The target was an EVE domain-containing protein from Pseudomonadota.

Target sequence: MKVSFWKLSQGTKEFSYAEILESIASGVVYVHKSTKAKGRSESAQGEDFVNAPIGDYFYLTHGNQGIYCIGQFTGPADIFSKHGHGWVERPFKFICAGVTRGAYDGEHKWWSPMDNSTFIKVPEAELKMFEDEILIPHFDLKLKKFGVKTKA

Starting binder sequence: EIIKELFKKYKPKFKRLARMALRDGDFEELWEFFRKYGKKYGERNVVSFIIQMFSEVKEEEDK

In silico complex, binder last:
């Protein structure tokens, strides 16, 4: 079985601290349906969120304020979102909390916290960098824990 | 250091509040704690602490 890892950002303009904590506690995350494609991608980020397979993992950011947790999608998208009109929601299983308070200090990638992307897959070719810059320093974990393979 | 102080002083209380939020959907006391101590210790630090408490409560339930 092949699973992917995604960045999921719930932005600070759209989510207060209370709202993102409630999202985490309730096991539901959100992406706006109108979130557009990044760069030359042919699929919009909102469509990618709807289409991401159940069982895929994501790391959750609150804009660039912090790397909060890892989740795993457990169900399909629902357009009747509690966060309001236009927001698609998906249930997830809480996997682990972030272990650091430090800001992200790695390279700028579309999947990095400093980028303005909302929902971006970590490309297979960049999984080792993702492990080195996100998983290890912010979660004390390696990709092997999630059954995600890296190219040697 | 701030996070370690929060863990030491408030862990049992926060853990109880996290259980109320996770099990009962009752966030009222958790928000009161967040407002009170977010001002004192920094909102990001308190958010991180709350998420750690959610993690611990969920791990206990998985046992």
């Amino acid at each position: 079985m092949k699973v992917s890892f995604w960045k999921l950002s719930q932005g600070t303009k759209e989510f207060s601290y209370a709202e993102i904590l409630e999202s985490i506690a309730s096991g539901v995350v959100y992406v706006h349906k109108s979130t557009k494609a990044k760069g030359r991608s042919e699929s919009a980020q909102g469509e990618d969120f709807v289409n991401a397979p159940i069982g895929d993992y994501f790391y959750l950011t609150h804009g660039n304020q912090g790397i909060y947790c890892i989740g795993q999608f457990t169900g399909p998208a629902d357009i009747f979102s509690k966060h309001g009109h236009g927001w698609v929601e998906r249930p997830f299983k809480f996997i682990c909390a972030g272990v650091t308070r430090g800001a992200y200090d790695g390279e700028h990638k579309w999947w990095s916290p400093m980028d303005n992307s909302t929902f971006i897959k970590v490309p297979e070719a960049e999984l080792k960098m993702f492990e080195d810059e996100i998983l290890i320093p912010h979660f004390d974990l390696k990709l092997k824990k999630f059954g995600v393979k890296t190219k040697a | 250091e701030i996070i370690k102080e929060l863990f030491k002083k408030y862990k049992p209380k926060f853990k109880r509040l996290a259980r109320m939020a996770l099990r009962d959907g009752d966030f009222e006391e958790l928000w009161e704690f967040f407002r009170k101590y977010g001002k004192k210790y920094g909102e990001r630090n308190v958010v991180s602490f709350i998420i750690q408490m959610f993690s611990e409560v969920k791990e206990e339930e998985d046992k």

All structures and outcomes here came from computed predictions of the interface, not from measurements.

## Variant 1: L22→D

The starting binder served as the first template, the design on which substitutions were made, and L22→D was predicted to destabilize its complex severely. L22, in binder helix 1, had rested against target A25, but with aspartate there the binder could not be placed reliably. A carboxylate is costly to remove from water, and alanine's methyl group probably offered nothing in return.

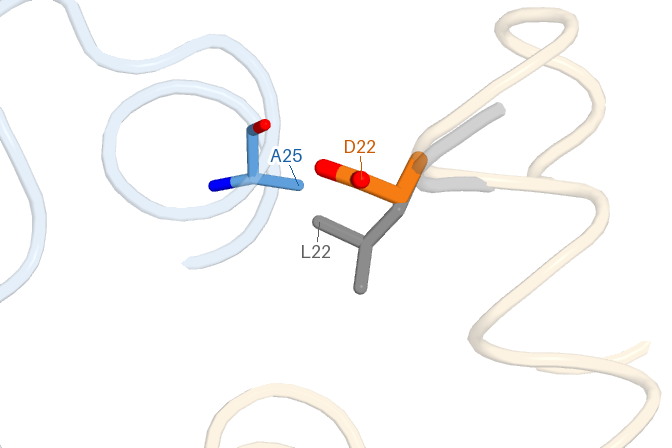
L22→D beside target A25, overlaid on the template's pose, with the old side chain gray, the new one orange and the target blue. The close-ups each come from a single predicted structure, whose polar contacts are dashed; some don't hold up in repeat predictions, and the text doesn't count them.

## Variant 2: Q52→M + F54→E

Q52→M + F54→E came out far behind in the prediction. In binder helix 3, F54 had covered target L21 and A25, while Q52 only grazed target A97, G98 and V99. No trustworthy binding geometry remained. Putting a charge against a nonpolar patch was the likelier cause, although the two substitutions were not separated.

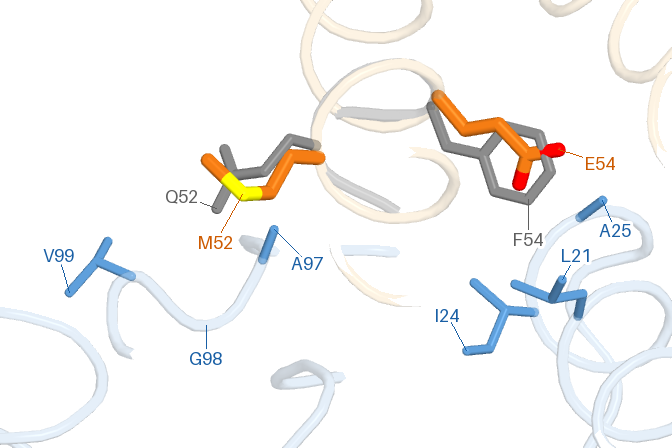
Q52→M + F54→E overlaid on the template's pose, with target L21, A25 and A97 to V99.

## Variant 3: F27→Q + E43→D

Predicted binding was much weaker with F27→Q + E43→D. F27, in binder helix 2, had lain across target E22 and A25, and E43, in helix 3, against target Y17. The variant's placement was too uncertain to read contacts from. Losing the aromatic ring, shortening the acidic side chain, or both could have been responsible.

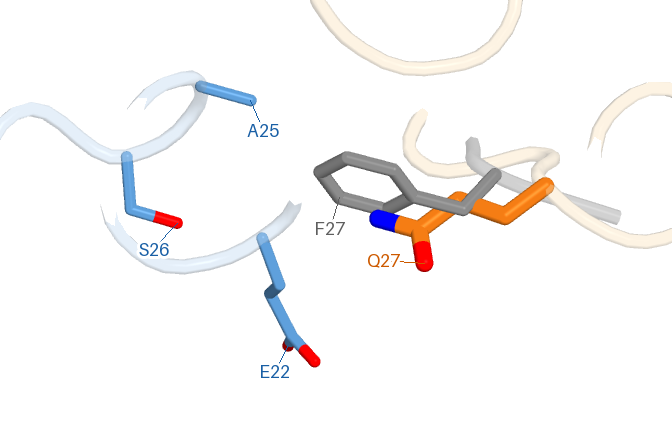
F27→Q with target E22, A25 and S26.

## Variant 4: L22→K

The predicted effect of L22→K was negative, so the starting binder remained the template. Where leucine had sat against target A25, lysine hardly reached it. The penalty was smaller than with aspartate, perhaps because lysine's long hydrocarbon stem can hold its charge farther from a nonpolar surface.

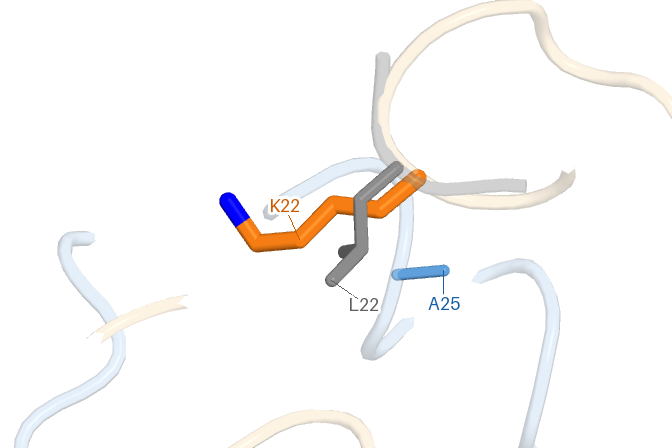
L22→K next to target A25.

## Variant 5: S48→F

S48→F was predicted to stabilize the complex, and this variant became the template. The serine, in binder helix 3, had made no lasting contact, whereas phenylalanine reached target Y68 and R101. An aromatic ring suits both a tyrosine and an arginine's flat, charged end, which plausibly explained the gain.

Binder N45 also acquired a hydrogen bond to target R101. There were apparent costs as well: binder R44 came close to that same positive residue, and binder I51 lost touch with target F94.

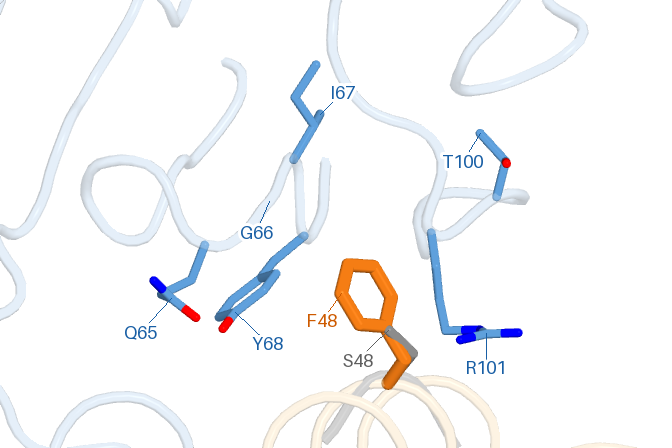
S48→F among target residues including Y68, T100 and R101.

## Variant 6: I51→V

On the template now carrying F48, I51→V lowered predicted affinity and was not kept. Isoleucine, in binder helix 3, had nestled among target L21, I24 and Y68, while valine met target F94 and A97 instead. Valine is just one carbon smaller, but that carbon seemed to matter for filling this hydrophobic site. New contacts from binder W31 to target E22 and binder F34 to target L21 did not compensate.

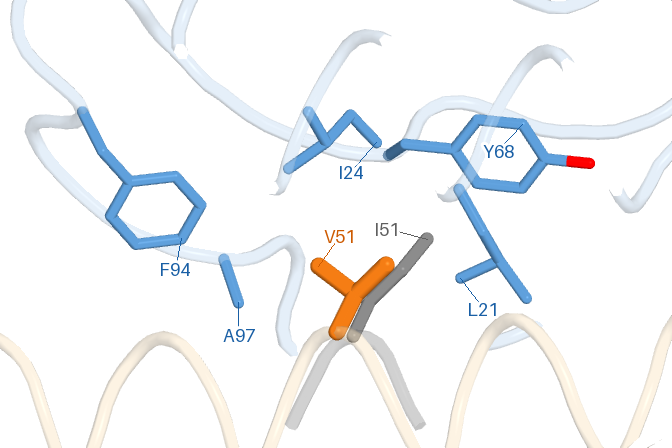
I51→V with target L21, I24, Y68, F94 and A97.

## Variant 7: L22→I + I51→D

L22→I + I51→D had a strongly negative predicted effect. Binder L22 had touched target A25, and binder I51 had touched target L21, I24 and Y68, but the variant found no convincing position on the target. Isoleucine preserves leucine's nonpolar character, so suspicion fell mainly on the aspartate, which would have faced hydrophobic neighbours. The pair alone could not prove that.

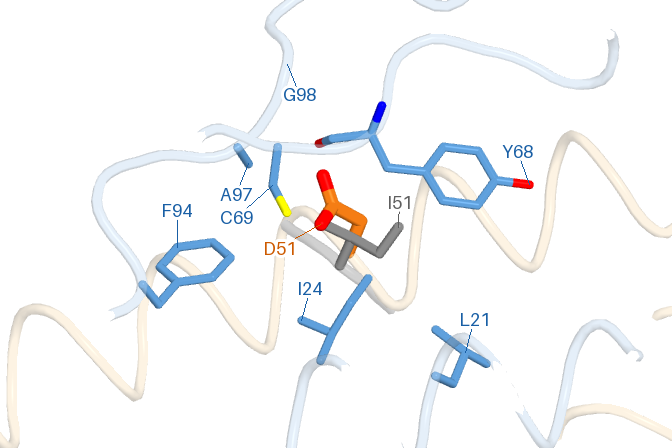
I51→D overlaid on the template's pose, near target L21, I24, Y68 and F94.

## Variant 8: V47→S

V47→S left predicted binding about the same, and the template kept its valine. In binder helix 3, V47 had contacted target Y17, L21 and Y68, and serine retained Y17 and L21. Meanwhile binder F34 settled against target L21, and binder N45 against target R101. These additions may have offset the loss of Y68, suggesting that the position needed little bulk.

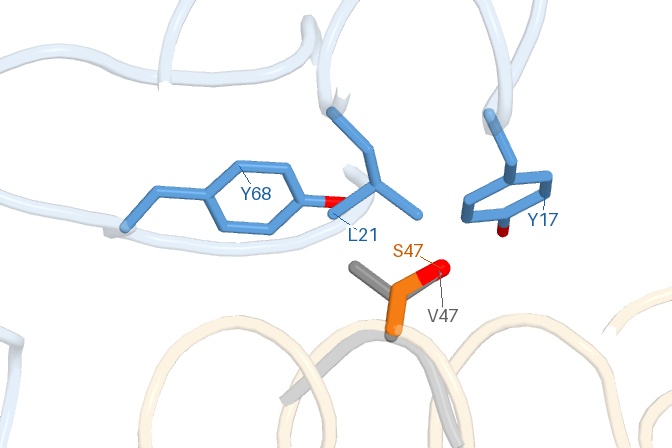
V47→S with target Y17, L21 and Y68.

## Variant 9: Q52→S + F54→T

With Q52→S + F54→T, predicted affinity was far lower. Binder Q52 had only brushed target A97 and G98, whereas binder F54 had pressed against target L21 and A25. The variant yielded no dependable model of the complex. Threonine is uncharged, so simply losing the large ring may have been enough, though a contribution from serine could not be excluded.

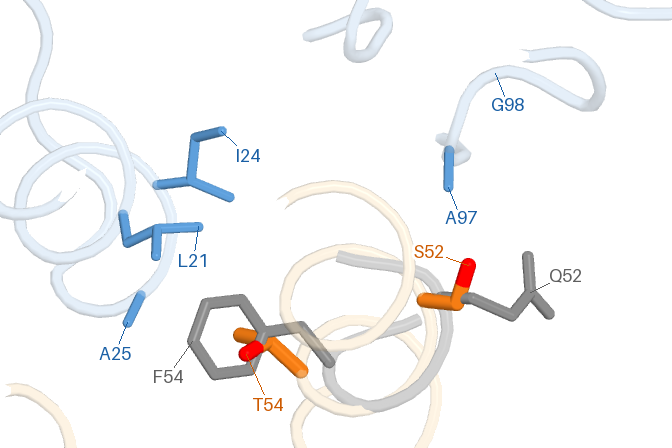
Q52→S + F54→T with target L21, I24, A25, A97 and G98.

## Variant 10: L22→I + V47→A

L22→I + V47→A came out far ahead in the prediction, and both substitutions joined F48 in the new template. Locally, little changed: binder I22 still met target A25, and binder A47 kept target Y17 and L21 while giving up Y68. Elsewhere, binder F34 gained contact with target L21, binder F54 reached target I24, and binder K58 formed a hydrogen bond to the I24 backbone.

Alanine is small and favors helices, so it may have let helix 3 sit more snugly. Isoleucine's different branching could also have adjusted the fit. Neither substitution was tested alone, so the credit belonged to the pair.

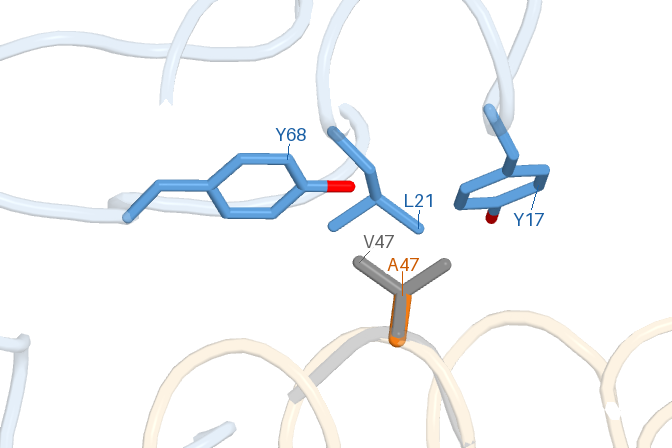
V47→A with target Y17, L21 and Y68.

## Variant 11: F27→M

F27→M weakened predicted binding relative to the new template and was dropped. Methionine touched target E22 and A25 just as phenylalanine had, so the contacts did not explain the difference. A flexible chain may have been a poorer cover for this part of the target helix than a rigid, flat ring.

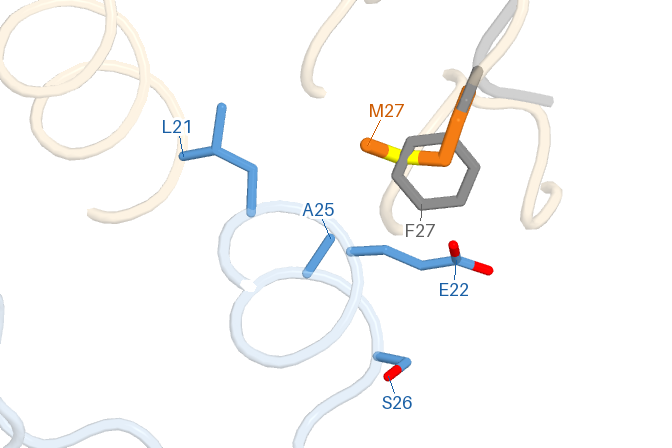
F27→M with target L21, E22, A25 and S26.

## Variant 12: F27→Y

F27→Y came out roughly level in the prediction, and the template retained F27. Tyrosine preserved the contacts with target E22 and A25, and its hydroxyl brought no evident benefit or cost. Set beside the methionine result, this suggested that the aromatic ring was the useful feature.

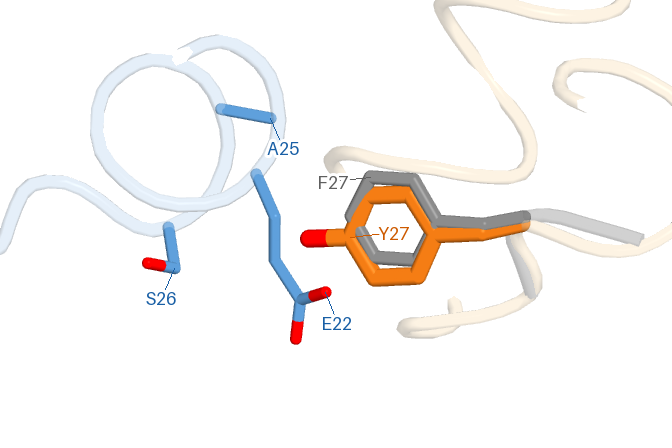
F27→Y with target E22, A25 and S26.

## Variant 13: F27→M + Q52→K

F27→M + Q52→K was predicted to destabilize the complex. Methionine again stayed against target E22 and A25. In this template, binder Q52 formed a hydrogen bond to the backbone of target G98, whereas lysine merely skimmed A97 and G98. Binder R44 added contact with target Q65. Because F27→M had been unfavorable alone, the cost of the lost bond remained unclear.

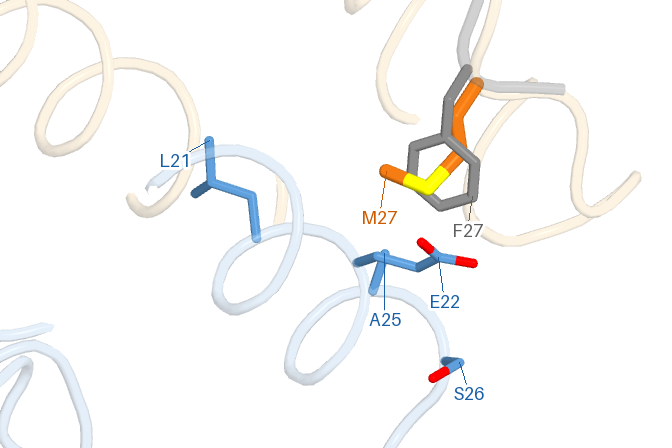
F27→M, one substitution of the pair, with target L21, E22, A25 and S26.

## Variant 14: W31→Y + I51→V

W31→Y + I51→V fell far behind the template in the prediction. W31, in binder helix 2, had spanned target A18 and L21. Tyrosine kept A18 and formed a hydrogen bond to target E22, but left L21. Binder V51 also let go of target L21 and I24, touching Y68, F94 and A97.

Binder K58 lost its bond to the target I24 backbone, while binder R44 and A47 picked up target Q65 and Y68, respectively. Both substitutions withdrew nonpolar surface from target L21, a loss that the new interactions apparently could not repay.

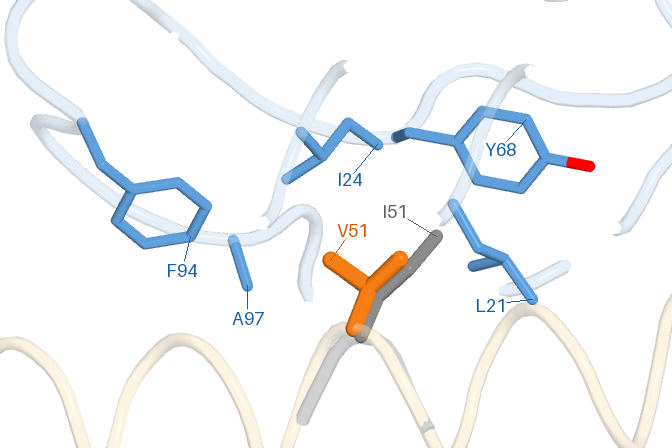
I51→V, one substitution of the pair, with target L21, I24, Y68, F94 and A97.

## Variant 15: F54→Y

Predicted affinity dropped sharply with F54→Y. Phenylalanine had contacted target L21, I24 and A25. Tyrosine kept I24 and A25, reached target F94 and formed a hydrogen bond to the A25 backbone, but it lost L21. Accommodating the hydroxyl probably drew the ring away from that leucine. The same exchange had been tolerated at binder position 27, which showed how much the surroundings mattered.

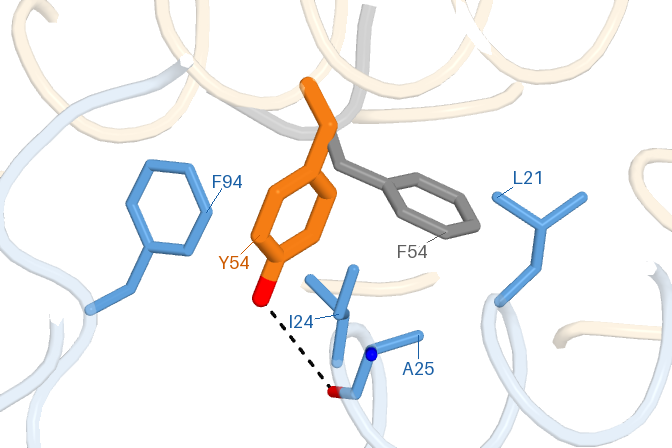
F54→Y with target L21, I24, A25 and F94.

## Variant 16: K4→E + R44→L

The predicted effect of K4→E + R44→L was negative. Position 4, in binder helix 1, made no persistent target contact with either side chain. R44, in helix 3, had lain against target R101 and formed hydrogen bonds to the backbones of target Q65 and R101. Leucine's side chain cannot make such bonds, and it met target Y68 instead.

Binder I3 also lost target R101, while binder F48 gained target G98. The missing hydrogen bonds were the most direct explanation, though the charge reversal at position 4 might have contributed.

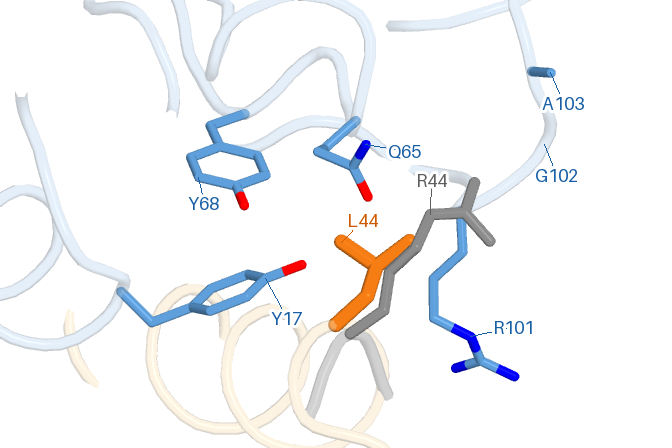
R44→L among target residues including Q65, Y68 and R101.

## Variant 17: I50→L + F54→L

I50→L + F54→L made predicted binding much weaker. Position 50, in binder helix 3, stayed in contact with target L21. Leucine at binder position 54, however, reached only target A25, abandoning L21 and I24. Hydrophobic character alone seemed insufficient there without phenylalanine's breadth, although I50→L may have shared the blame.

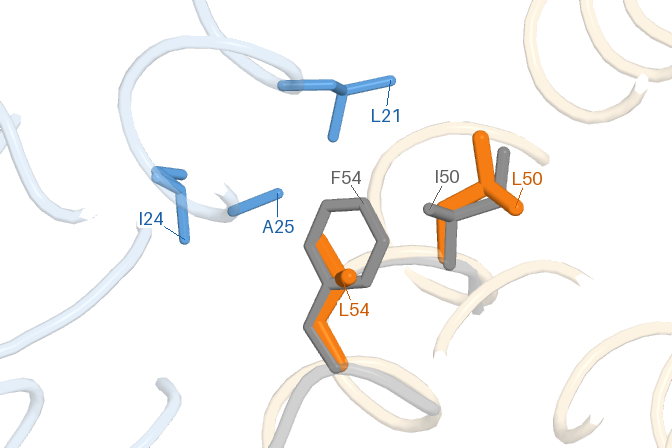
I50→L + F54→L with target L21, I24 and A25.

## Variant 18: I22→R + E43→D

I22→R + E43→D was predicted to destabilize the complex greatly. The two positions kept their respective target partners, A25 and Y17, and binder I51 gained target A97. Binder K58, however, lost its hydrogen bonds to the backbones of target I24 and A25, along with its packing against A25. A bulky, positive arginine near A25 may have displaced that lysine, but the effect of E43→D was not isolated.

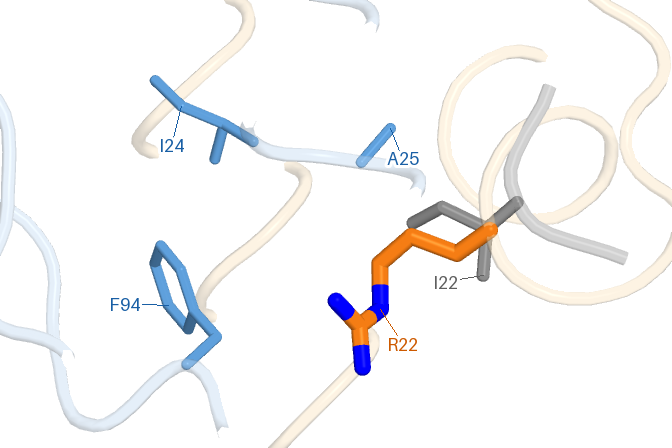
I22→R with target I24, A25 and F94.

## Variant 19: E43→R + F48→L

E43→R + F48→L came out behind in the prediction. Arginine lay against target Y17 as glutamate had. Binder F48 had covered target loop residues V99, T100 and R101 in this template, whereas leucine touched only target Y68. Binder N45 lost its hydrogen bond to target R101, and binder I3 shifted from R101 to T100. A looser hold on that loop was a plausible cause, with the role of the charge reversal unresolved.

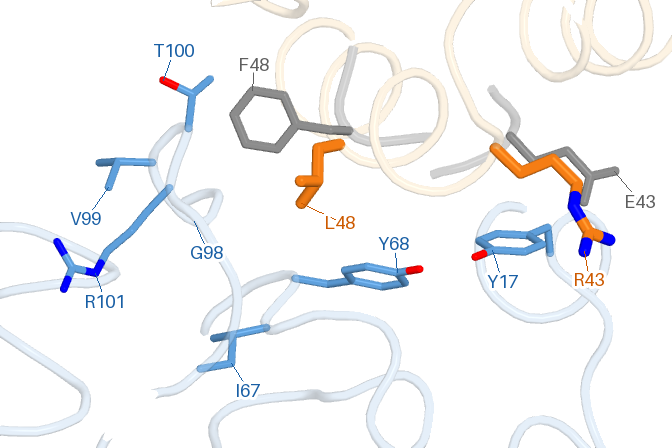
E43→R + F48→L with target Y17, Y68 and G98 to R101.

## The resulting binder

The best design was variant 10, which carried L22→I + V47→A + S48→F. Its interface was modelled with confidence, and its predicted binding was far stronger than that of the starting binder.

Final binder sequence: EIIKELFKKYKPKFKRLARMAIRDGDFEELWEFFRKYGKKYGERNVAFFIIQMFSEVKEEEDK

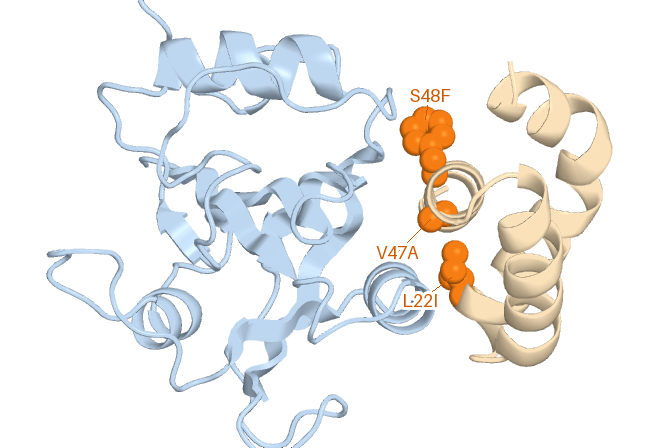
The whole final complex, with the target pale blue, the binder pale orange and the side chains that differ from the start as orange spheres.

## What the predictions favored

Above all, the predictions favored close nonpolar coverage of target L21, I24 and A25. Binder I51 and F54 were central, and every variant that replaced either fell behind. Binder W31, F34 and I50 completed the cover around target L21. Nearby, the binder did best with an aromatic ring at 27, either phenylalanine or tyrosine, and with isoleucine at 22 paired with a small alanine at 47.

At the target loop from G98 to R101, the predictions favored phenylalanine at binder position 48. Hydrogen bonds from binder R44, N45 and Q52 accompanied it, while binder K58 held the backbone of target I24 and A25, although the individual worth of these bonds was not established.

The predictions argued against charged side chains at binder positions 22, 51 and 54, smaller ones at 51 and 54, and a hydroxyl on the ring at 54. New hydrogen bonds did not rescue variants that gave up packing against target L21.